Mutating a nanobody against a DUF3127 protein

The target is a DUF3127 domain-containing protein from a Flavobacteriales bacterium.

Target sequence: MEISGKITKIFDLKAFDSGFQLREFVVTTNEQYPQPLSMRFVNERCNILESFSEGDDVTAYCDIRGREYNGRYFVNLQAWKMEKLSQEQPTDDLLADEIPPQSNDVLLEESQEEDDLPF

Starting nanobody, numbered sequentially: EVQLVESGGGLVQPGGSLRLSCAASGRTSSILVMAWFRQAPGQEREFVAGIFWSDGGTLYADSVRGRFTNSRDNSKNTLYLQMNSLRAEDTAVYYCAALIFLDYYTPESPKAYDYWGQGTLVTVSS

Predicted starting complex, target first:
């Protein structure tokens, strides 16, 4: 299953005595009613989150896992892959001598430079 | 993260009663199950009682069923264990634990629990 949205939280790694590890994060969907979905990587896949930050727009690839216990049902989203969205914007060479781009796709100095680098 | 603080342990005579408390703080909205475990000297931690945080449903080990009552405070993140008809075999350090994810282990397994308190000693002796 693919879930796209913004990472709104990354939690600390949890390591268990058995050597099992997990790391929880939240992807909030870009819907009319945004859905904050708790997900986790397990074991060696926990390191995938080292390349991501809160605020990143991503697609998470998850398995939907269900558990029944004592007549109660629990659903977990177990991620196995994640990709950044919109990371493929070309670097701006528009400050070079080629073309000062006009308004909608080339004025990168406008808001992106005000705080920090994109990503 | 979740912090757990137990209280209410002490010395009590056989047949007596104690009430343990566990105050939870921090990321408590993510808790699915809270439970009591106990550990006697030279023994592994054993499940005593659990409560599903969403609806208050309870689970008990066979050794305490009918004698212990697990409950929670609706307005606060506090778990209680009312222990009645105490026996010498109930002597142990009692731990509060919180489970955030229910997936690989059952709630009766200590391996299922992400967060643990420091423990409170209960001694049942004449």
């Amino acid at each position: 299953m693919e879930i796209s949205g913004k990472i709104t939280k990354i939690f600390d790694l949890k390591a268990f005595d058995s050597g099992f590890q997990l790391r929880e994060f939240v992807v909030t969907t870009n819907e009319q009613y945004p859905q904050p979905l708790s997900m986790r990587f397990v074991n060696e896949r926990c390191n995938i989150l080292e390349s991501f930050s809160e605020g990143d727009d991503v697609t998470a690839y998850c398995d939907i896992r269900g558990r029944e216990y004592n007549g109660r049902y629990f659903v977990n989203l177990q991620a196995w892959k994640m990709e950044k969205l919109s990371q493929e914007q070309p670097t701006d060479d528009l400050l070079a001598d080629e073309i000062p781009p006009q308004s909608n796709d080339v004025l990168l100095e406008e808001s992106q430079e005000e705080d920090d680098l994109p990503f | 993260e979740v912090q757990l603080v137990e209280s209410g342990g002490g010395l009590v005579q056989p047949g007596g009663s104690l009430r343990l408390s566990c105050a939870a703080s921090g990321r408590t909205s993510s808790i699915l199950v809270m439970a009591w475990f106990r550990q006697a000297p030279g023994q592994e931690r054993e499940f005593v009682a659990g409560i599903f945080w969403s609806d208050g449903g309870t689970l008990y080990a066979d050794s305490v069923r009918g004698r212990f009552t697990n409950s929670r405070d609706n307005s606060k993140n506090t778990l209680y264990l009312q222990m009645n008809s105490l026996r010498a075999e109930d002597t142990a350090v009692y731990y509060c634990a919180a489970l955030i994810f229910l997936d690989y282990y059952t709630p009766e397994s200590p391996k299922a629990y992400d967060y643990w308190g420091q423990g409170t000693l209960v001694t049942v002796s004449s």

All structures and effects here are unverified predictions from a structural model, not measurements.

Binding is first evaluated for D55Y, which is predicted to hurt it. The binder's D55, in CDR2, forms a salt bridge with target R72, and neutral tyrosine cannot replace that charge pairing. The mutant has no reliable pose, so its new contacts are unknown. The starting design remains the incumbent, the best so far.

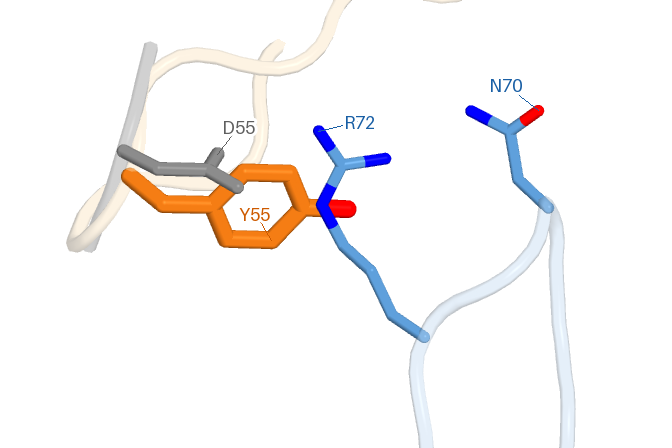
D55Y overlaid on the earlier pose near target N70 and R72, with the old side chain gray, the new one orange and target residues blue. Each close-up shows one of several predicted models, with close polar atoms joined by dashes; the text follows the consensus of the predictions, so the two can differ.

Modeled next is L102S, which appears to impair binding. The binder's L102, in CDR3, rests against target F74 while its backbone hydrogen-bonds to target N76. The mutant cannot be placed with confidence, but small, polar serine probably covers that aromatic ring poorly.

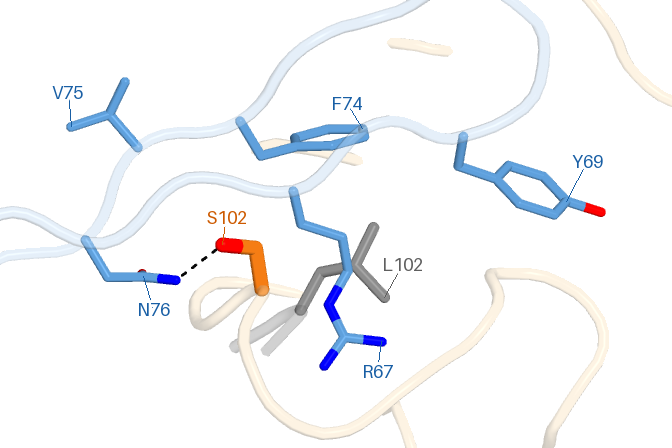
L102S beside target R67, Y69, F74 and N76.

For G57Y + Y105H + P107I, predicted binding goes down. In the incumbent, CDR2's G57 grazes target R72, while in CDR3, Y105 hydrogen-bonds to target S18 and P107 lies against target Y69. Replacing both a glycine and a proline could reshape the loops, though with three mutations and no trustworthy pose, none can be singled out.

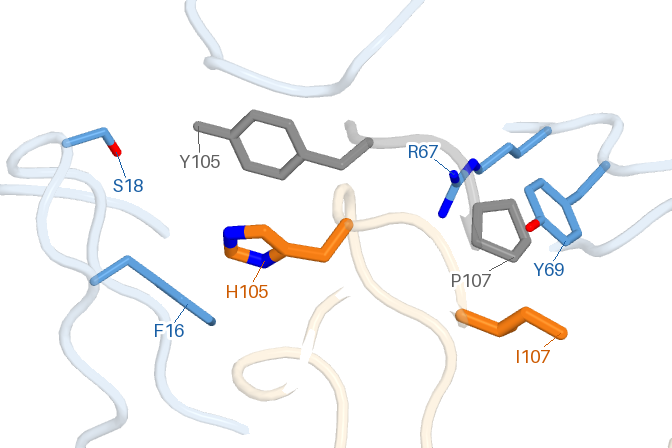
Y105H and P107I with target F16, S18, R67 and Y69.

The predicted change in binding for D55Y + Y113R is a decrease. The binder's Y113, in CDR3, only brushes target F16, and this mutant also lacks a dependable pose. D55Y is already unfavorable alone, so all we learn about the arginine is that it does not rescue it.

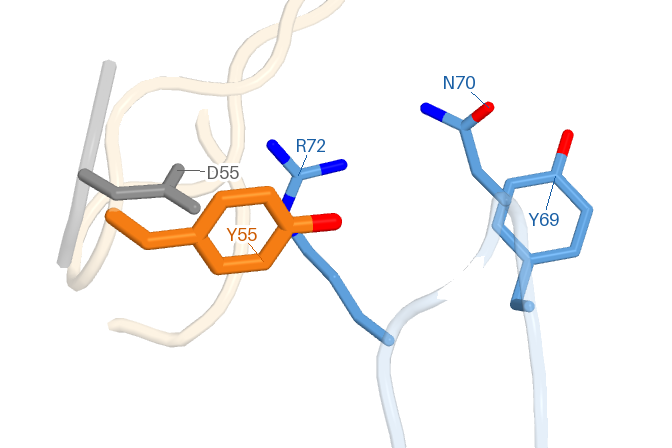
D55Y overlaid on the earlier pose by target Y69, N70 and R72.

Evaluating F52E + E108D + D114S gives weaker predicted binding. In the incumbent, CDR2's F52 nestles among target Y69, R72 and F74, while CDR3's E108 hydrogen-bonds to target Y69 and its D114 touches target F16. Putting a charge against two aromatic rings looks costly, but no convincing pose emerges and the mutations are not tested separately.

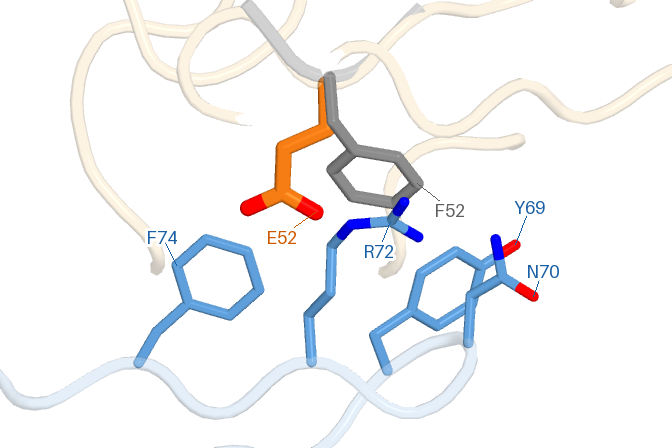
F52E overlaid on the earlier pose among target Y69, N70, R72 and F74.

When T58H is modeled, binding appears essentially unaffected. Neither threonine nor histidine at this CDR2 position keeps steady contact with the target, which likely explains the indifference. The incumbent stays.

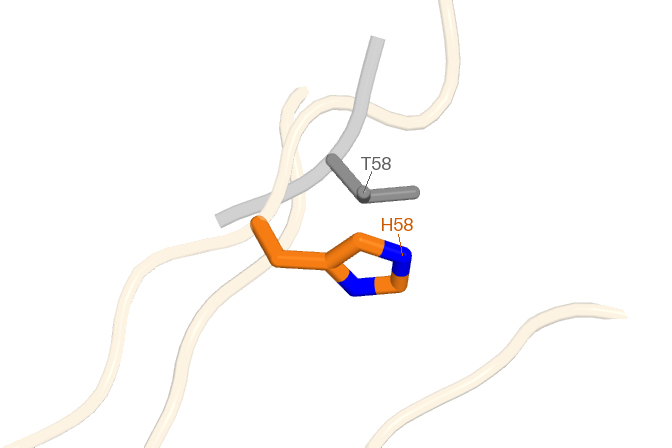
T58H, with no target residue close enough to draw.

For Y104F, predicted binding moves in neither direction. The binder's Y104, in CDR3, leans on target F20 and hydrogen-bonds to target Q78. Phenylalanine keeps only the F20 contact, and elsewhere binder L59 leaves target Y69 and binder Y115 leaves target K14. The hydroxyl seems dispensable, but a tie does not displace the incumbent.

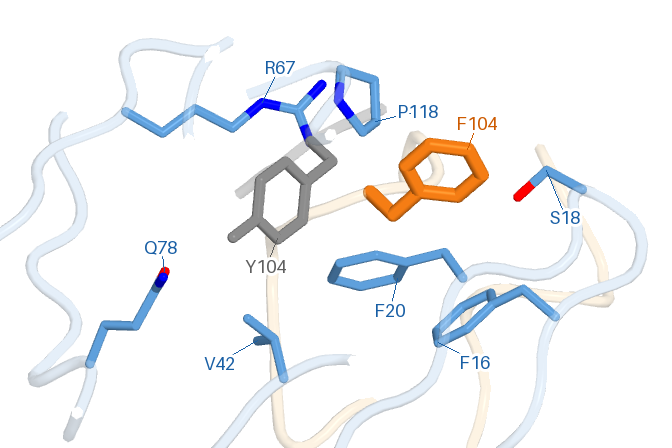
Y104F near target F16, S18, F20 and Q78.

The expected effect of G57H + L59Y + Y105N on binding is a decrease. These mutations alter the binder's light touch on target R72, its CDR2 leucine against target Y69 and its hydrogen-bond partner for target S18, respectively. Without a credible pose, the loss cannot be divided among them.

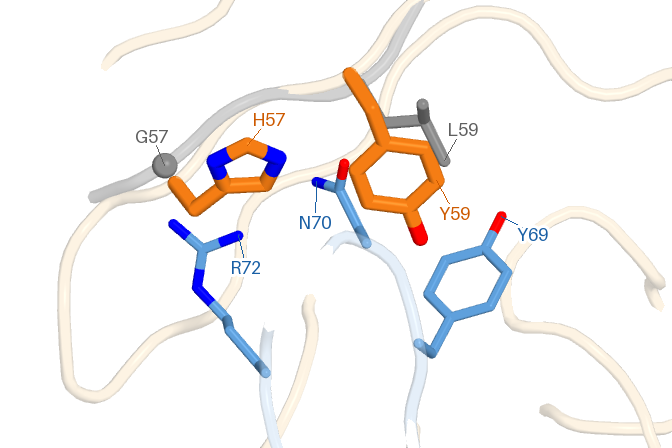
G57H and L59Y overlaid on the earlier pose near target Y69, N70 and R72.

Binding is evaluated for I100K, which is predicted to weaken it. The binder's I100, in CDR3, just reaches target E24, so lysine might look like a route to a salt bridge. The model finds no settled pose, however, and the contacts do not say why. Perhaps isoleucine helps support the loop itself.

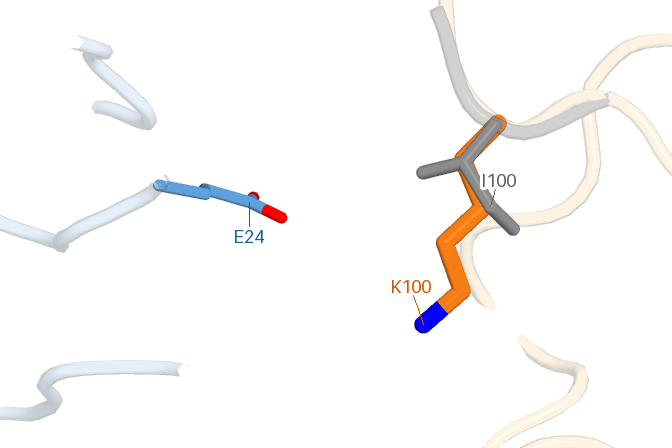
I100K overlaid on the earlier pose next to target E24.

Modeled on its own, G57H appears to impair binding. The binder's glycine makes only glancing contact with target R72, and the mutant's placement is uncertain. All three mutants that enlarge this position fare worse, suggesting that CDR2 needs glycine's small size or backbone freedom.

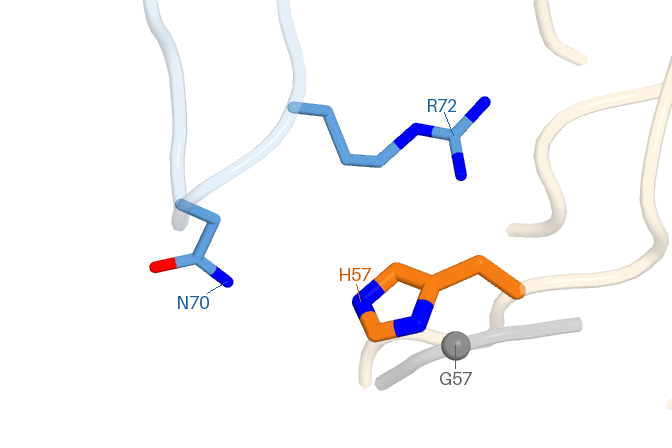
G57H beside target N70 and R72.

For F101M + D114L, both in CDR3, predicted binding goes up. The binder's F101 lies against target L22 and R40, whereas methionine contacts target F20 and R40. Leucine at 114 keeps the aspartate's contact with target F16 and adds target K14, and binder L102 now also reaches target R67 and Y69. Leucine plausibly suits a phenyl ring and a lysine's hydrocarbon stem better than a carboxylate does, though neither mutation is isolated. This mutant becomes the incumbent.

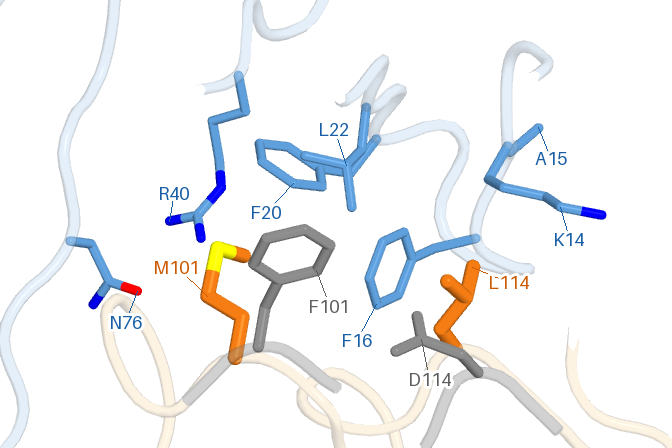
F101M and D114L with target K14, F16, F20, L22 and R40.

The predicted change for M101Y + L102F + Y105G is a large increase in binding. The binder's Y101 leaves methionine's partners to lie against target K14, L22 and E24, and hydrogen-bonds to E24. Its F102 keeps leucine's contacts with target R67, Y69 and F74, with the backbone hydrogen bond moving from target N76 to R67. Binder Y105 by now only skims target R67, whereas glycine forms a backbone hydrogen bond to it.

Nearby, binder D103 gives up its salt bridge to target R65 and its backbone bond to R67, settling against target F20, L22 and R40. Binder E108 loses its hydrogen bond to target Y69. My reading is that CDR3 reseats, with two rings covering the surface and glycine letting the backbone come close. All three mutations enter the incumbent and share the credit.

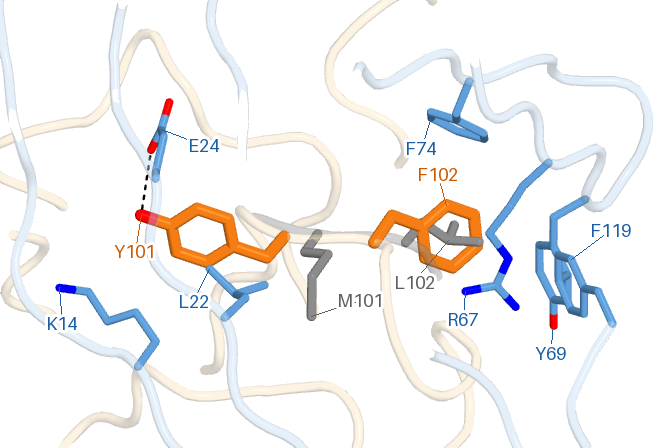
L102F and M101Y, with the old binder overlaid on the new pose, among target K14, L22, E24, R67, Y69 and F74.

Binding is evaluated for Y104V, which is predicted to help. In the current incumbent, Y104 touches target F16, S18 and F20 and hydrogen-bonds to S18. Valine keeps just the two phenylalanines, and binder D103 slips off target L22. Lost contacts do not explain a gain, but a compact hydrophobic group may fit those rings more comfortably. As with Y104F, the hydroxyl seems unnecessary. Y104V is carried forward.

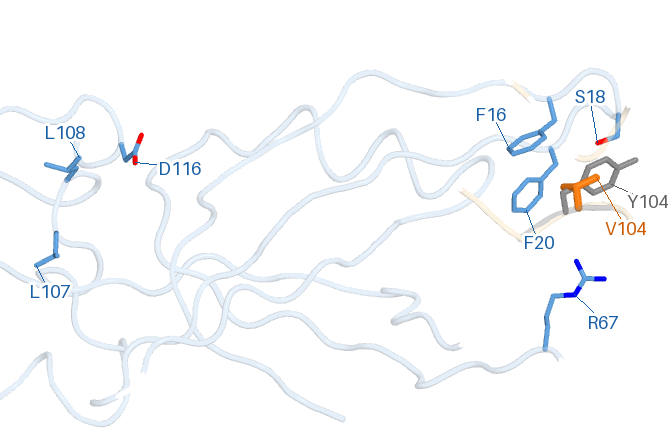
Y104V near target F16, S18 and F20.

Modeling F102G + Y115D suggests that it severely impairs binding. Glycine makes a backbone hydrogen bond to target R67, but the binder ring's packing against target R67, Y69 and F74 is gone. Binder Y115 has only a marginal contact with target K14, and aspartate has no steady one. Binder F52 also loses target F74, and binder D103 loses target F20. The missing ring is the likelier cause, although it is not isolated.

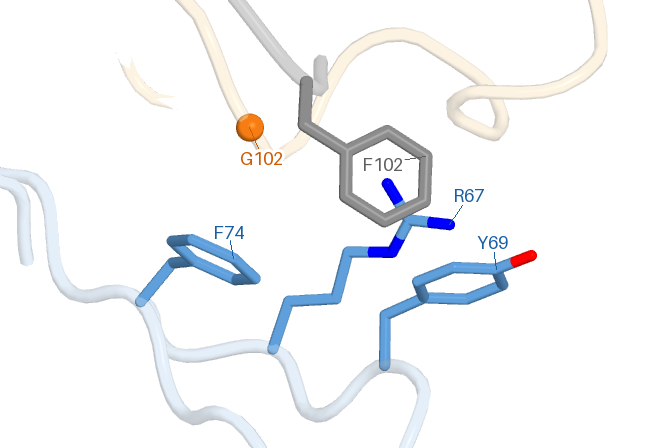
F102G with target R67, Y69 and F74.

For D55P + F102V + E108K, predicted binding drops sharply. Proline trades the binder's salt bridge with target R72 for a backbone hydrogen bond to target N70. Valine reaches target Y69 and F74 but not R67, and lysine loses the hydrogen bond to target Y69 that E108 has regained in the incumbent. The pose shifts, and CDR1's R27 leaves target F11 and E24. New contacts, including a salt bridge from binder R45 to target D17, apparently cannot compensate. Any of the three mutations could contribute.

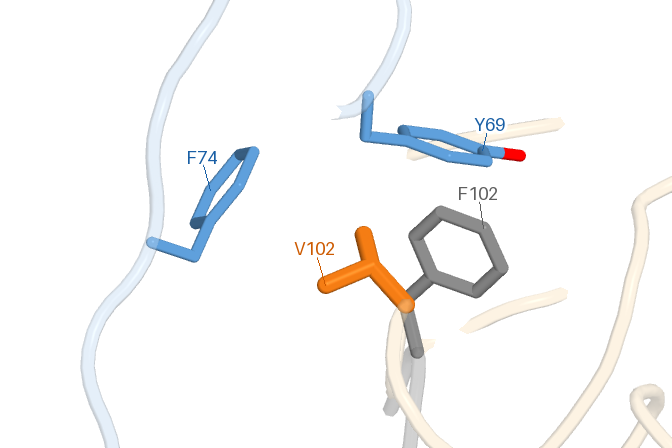
F102V, with the old binder overlaid on the new pose, beside target Y69 and F74.

The expected change in binding for Y101Q + A112R is a large decrease. The binder's glutamine abandons tyrosine's site on target K14, L22 and E24 and hydrogen-bonds to target R40 instead. Arginine at CDR3 position 112 only grazes target F16, as alanine does, along with target F119. The pose moves, taking binder V104 off target F16 and F20 and binder D103 off F20. Both gain hydrogen bonds elsewhere, which seem a poor exchange for hydrophobic packing, though the arginine may share the blame.

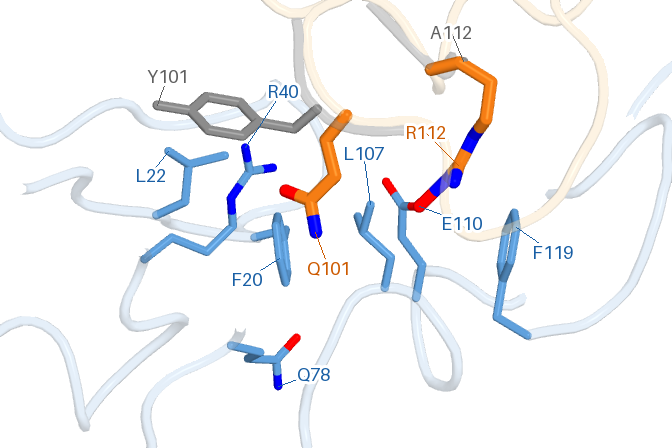
Y101Q and A112R, with the old binder overlaid on the new pose, near target F20, L22, R40 and F119.

Binding is evaluated for Y101I, which is predicted to hurt it. The binder's isoleucine finds hydrophobic partners in target F16, F20 and L22, but loses target K14 and E24, hydrogen bond included. Binder G105 also loses its backbone bond to target R67. This single mutation suggests that hydrophobicity alone falls short of tyrosine's reach and polar tip.

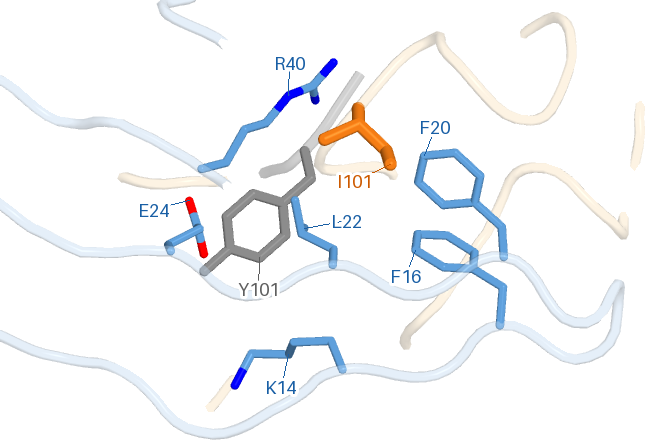
Y101I among target K14, F16, F20, L22 and E24.

The best design overall is the start plus F101Y + L102F + Y104V + Y105G + D114L, all in CDR3. It has a confidently modeled interface and far better predicted binding than the start.

Final sequence: EVQLVESGGGLVQPGGSLRLSCAASGRTSSILVMAWFRQAPGQEREFVAGIFWSDGGTLYADSVRGRFTNSRDNSKNTLYLQMNSLRAEDTAVYYCAALIYFDVGTPESPKAYLYWGQGTLVTVSS

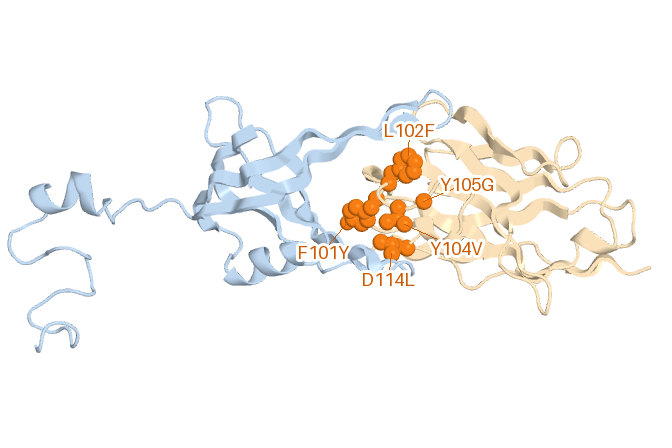
The final complex, with the target pale blue, the binder pale orange and the side chains that differ from the start as orange spheres.

For this target, the predictions favor a CDR3 that covers two patches on the strands. On the first, they favor tyrosine at binder 101 against target K14, L22 and E24, a compact hydrophobe at 104 against target F16 and F20, and leucine at 114 against target K14 and F16. On the second, they favor phenylalanines at binder 52 and 102 around target Y69 and F74, with glycine at 105 bonding to target R67 through its backbone. The evidence is most direct for 101 and 104, while 105 and 114 are only changed alongside other positions.

Charge pairs complete the modeled interface: binder D55 with target R72, binder D103 with target R40, binder R27 with target E24, and binder E1 with target K14. The predictions argue against removing the acid at binder 55, enlarging G57, putting lysine at 100, shrinking 102, or trading Y101 for a purely aliphatic side chain.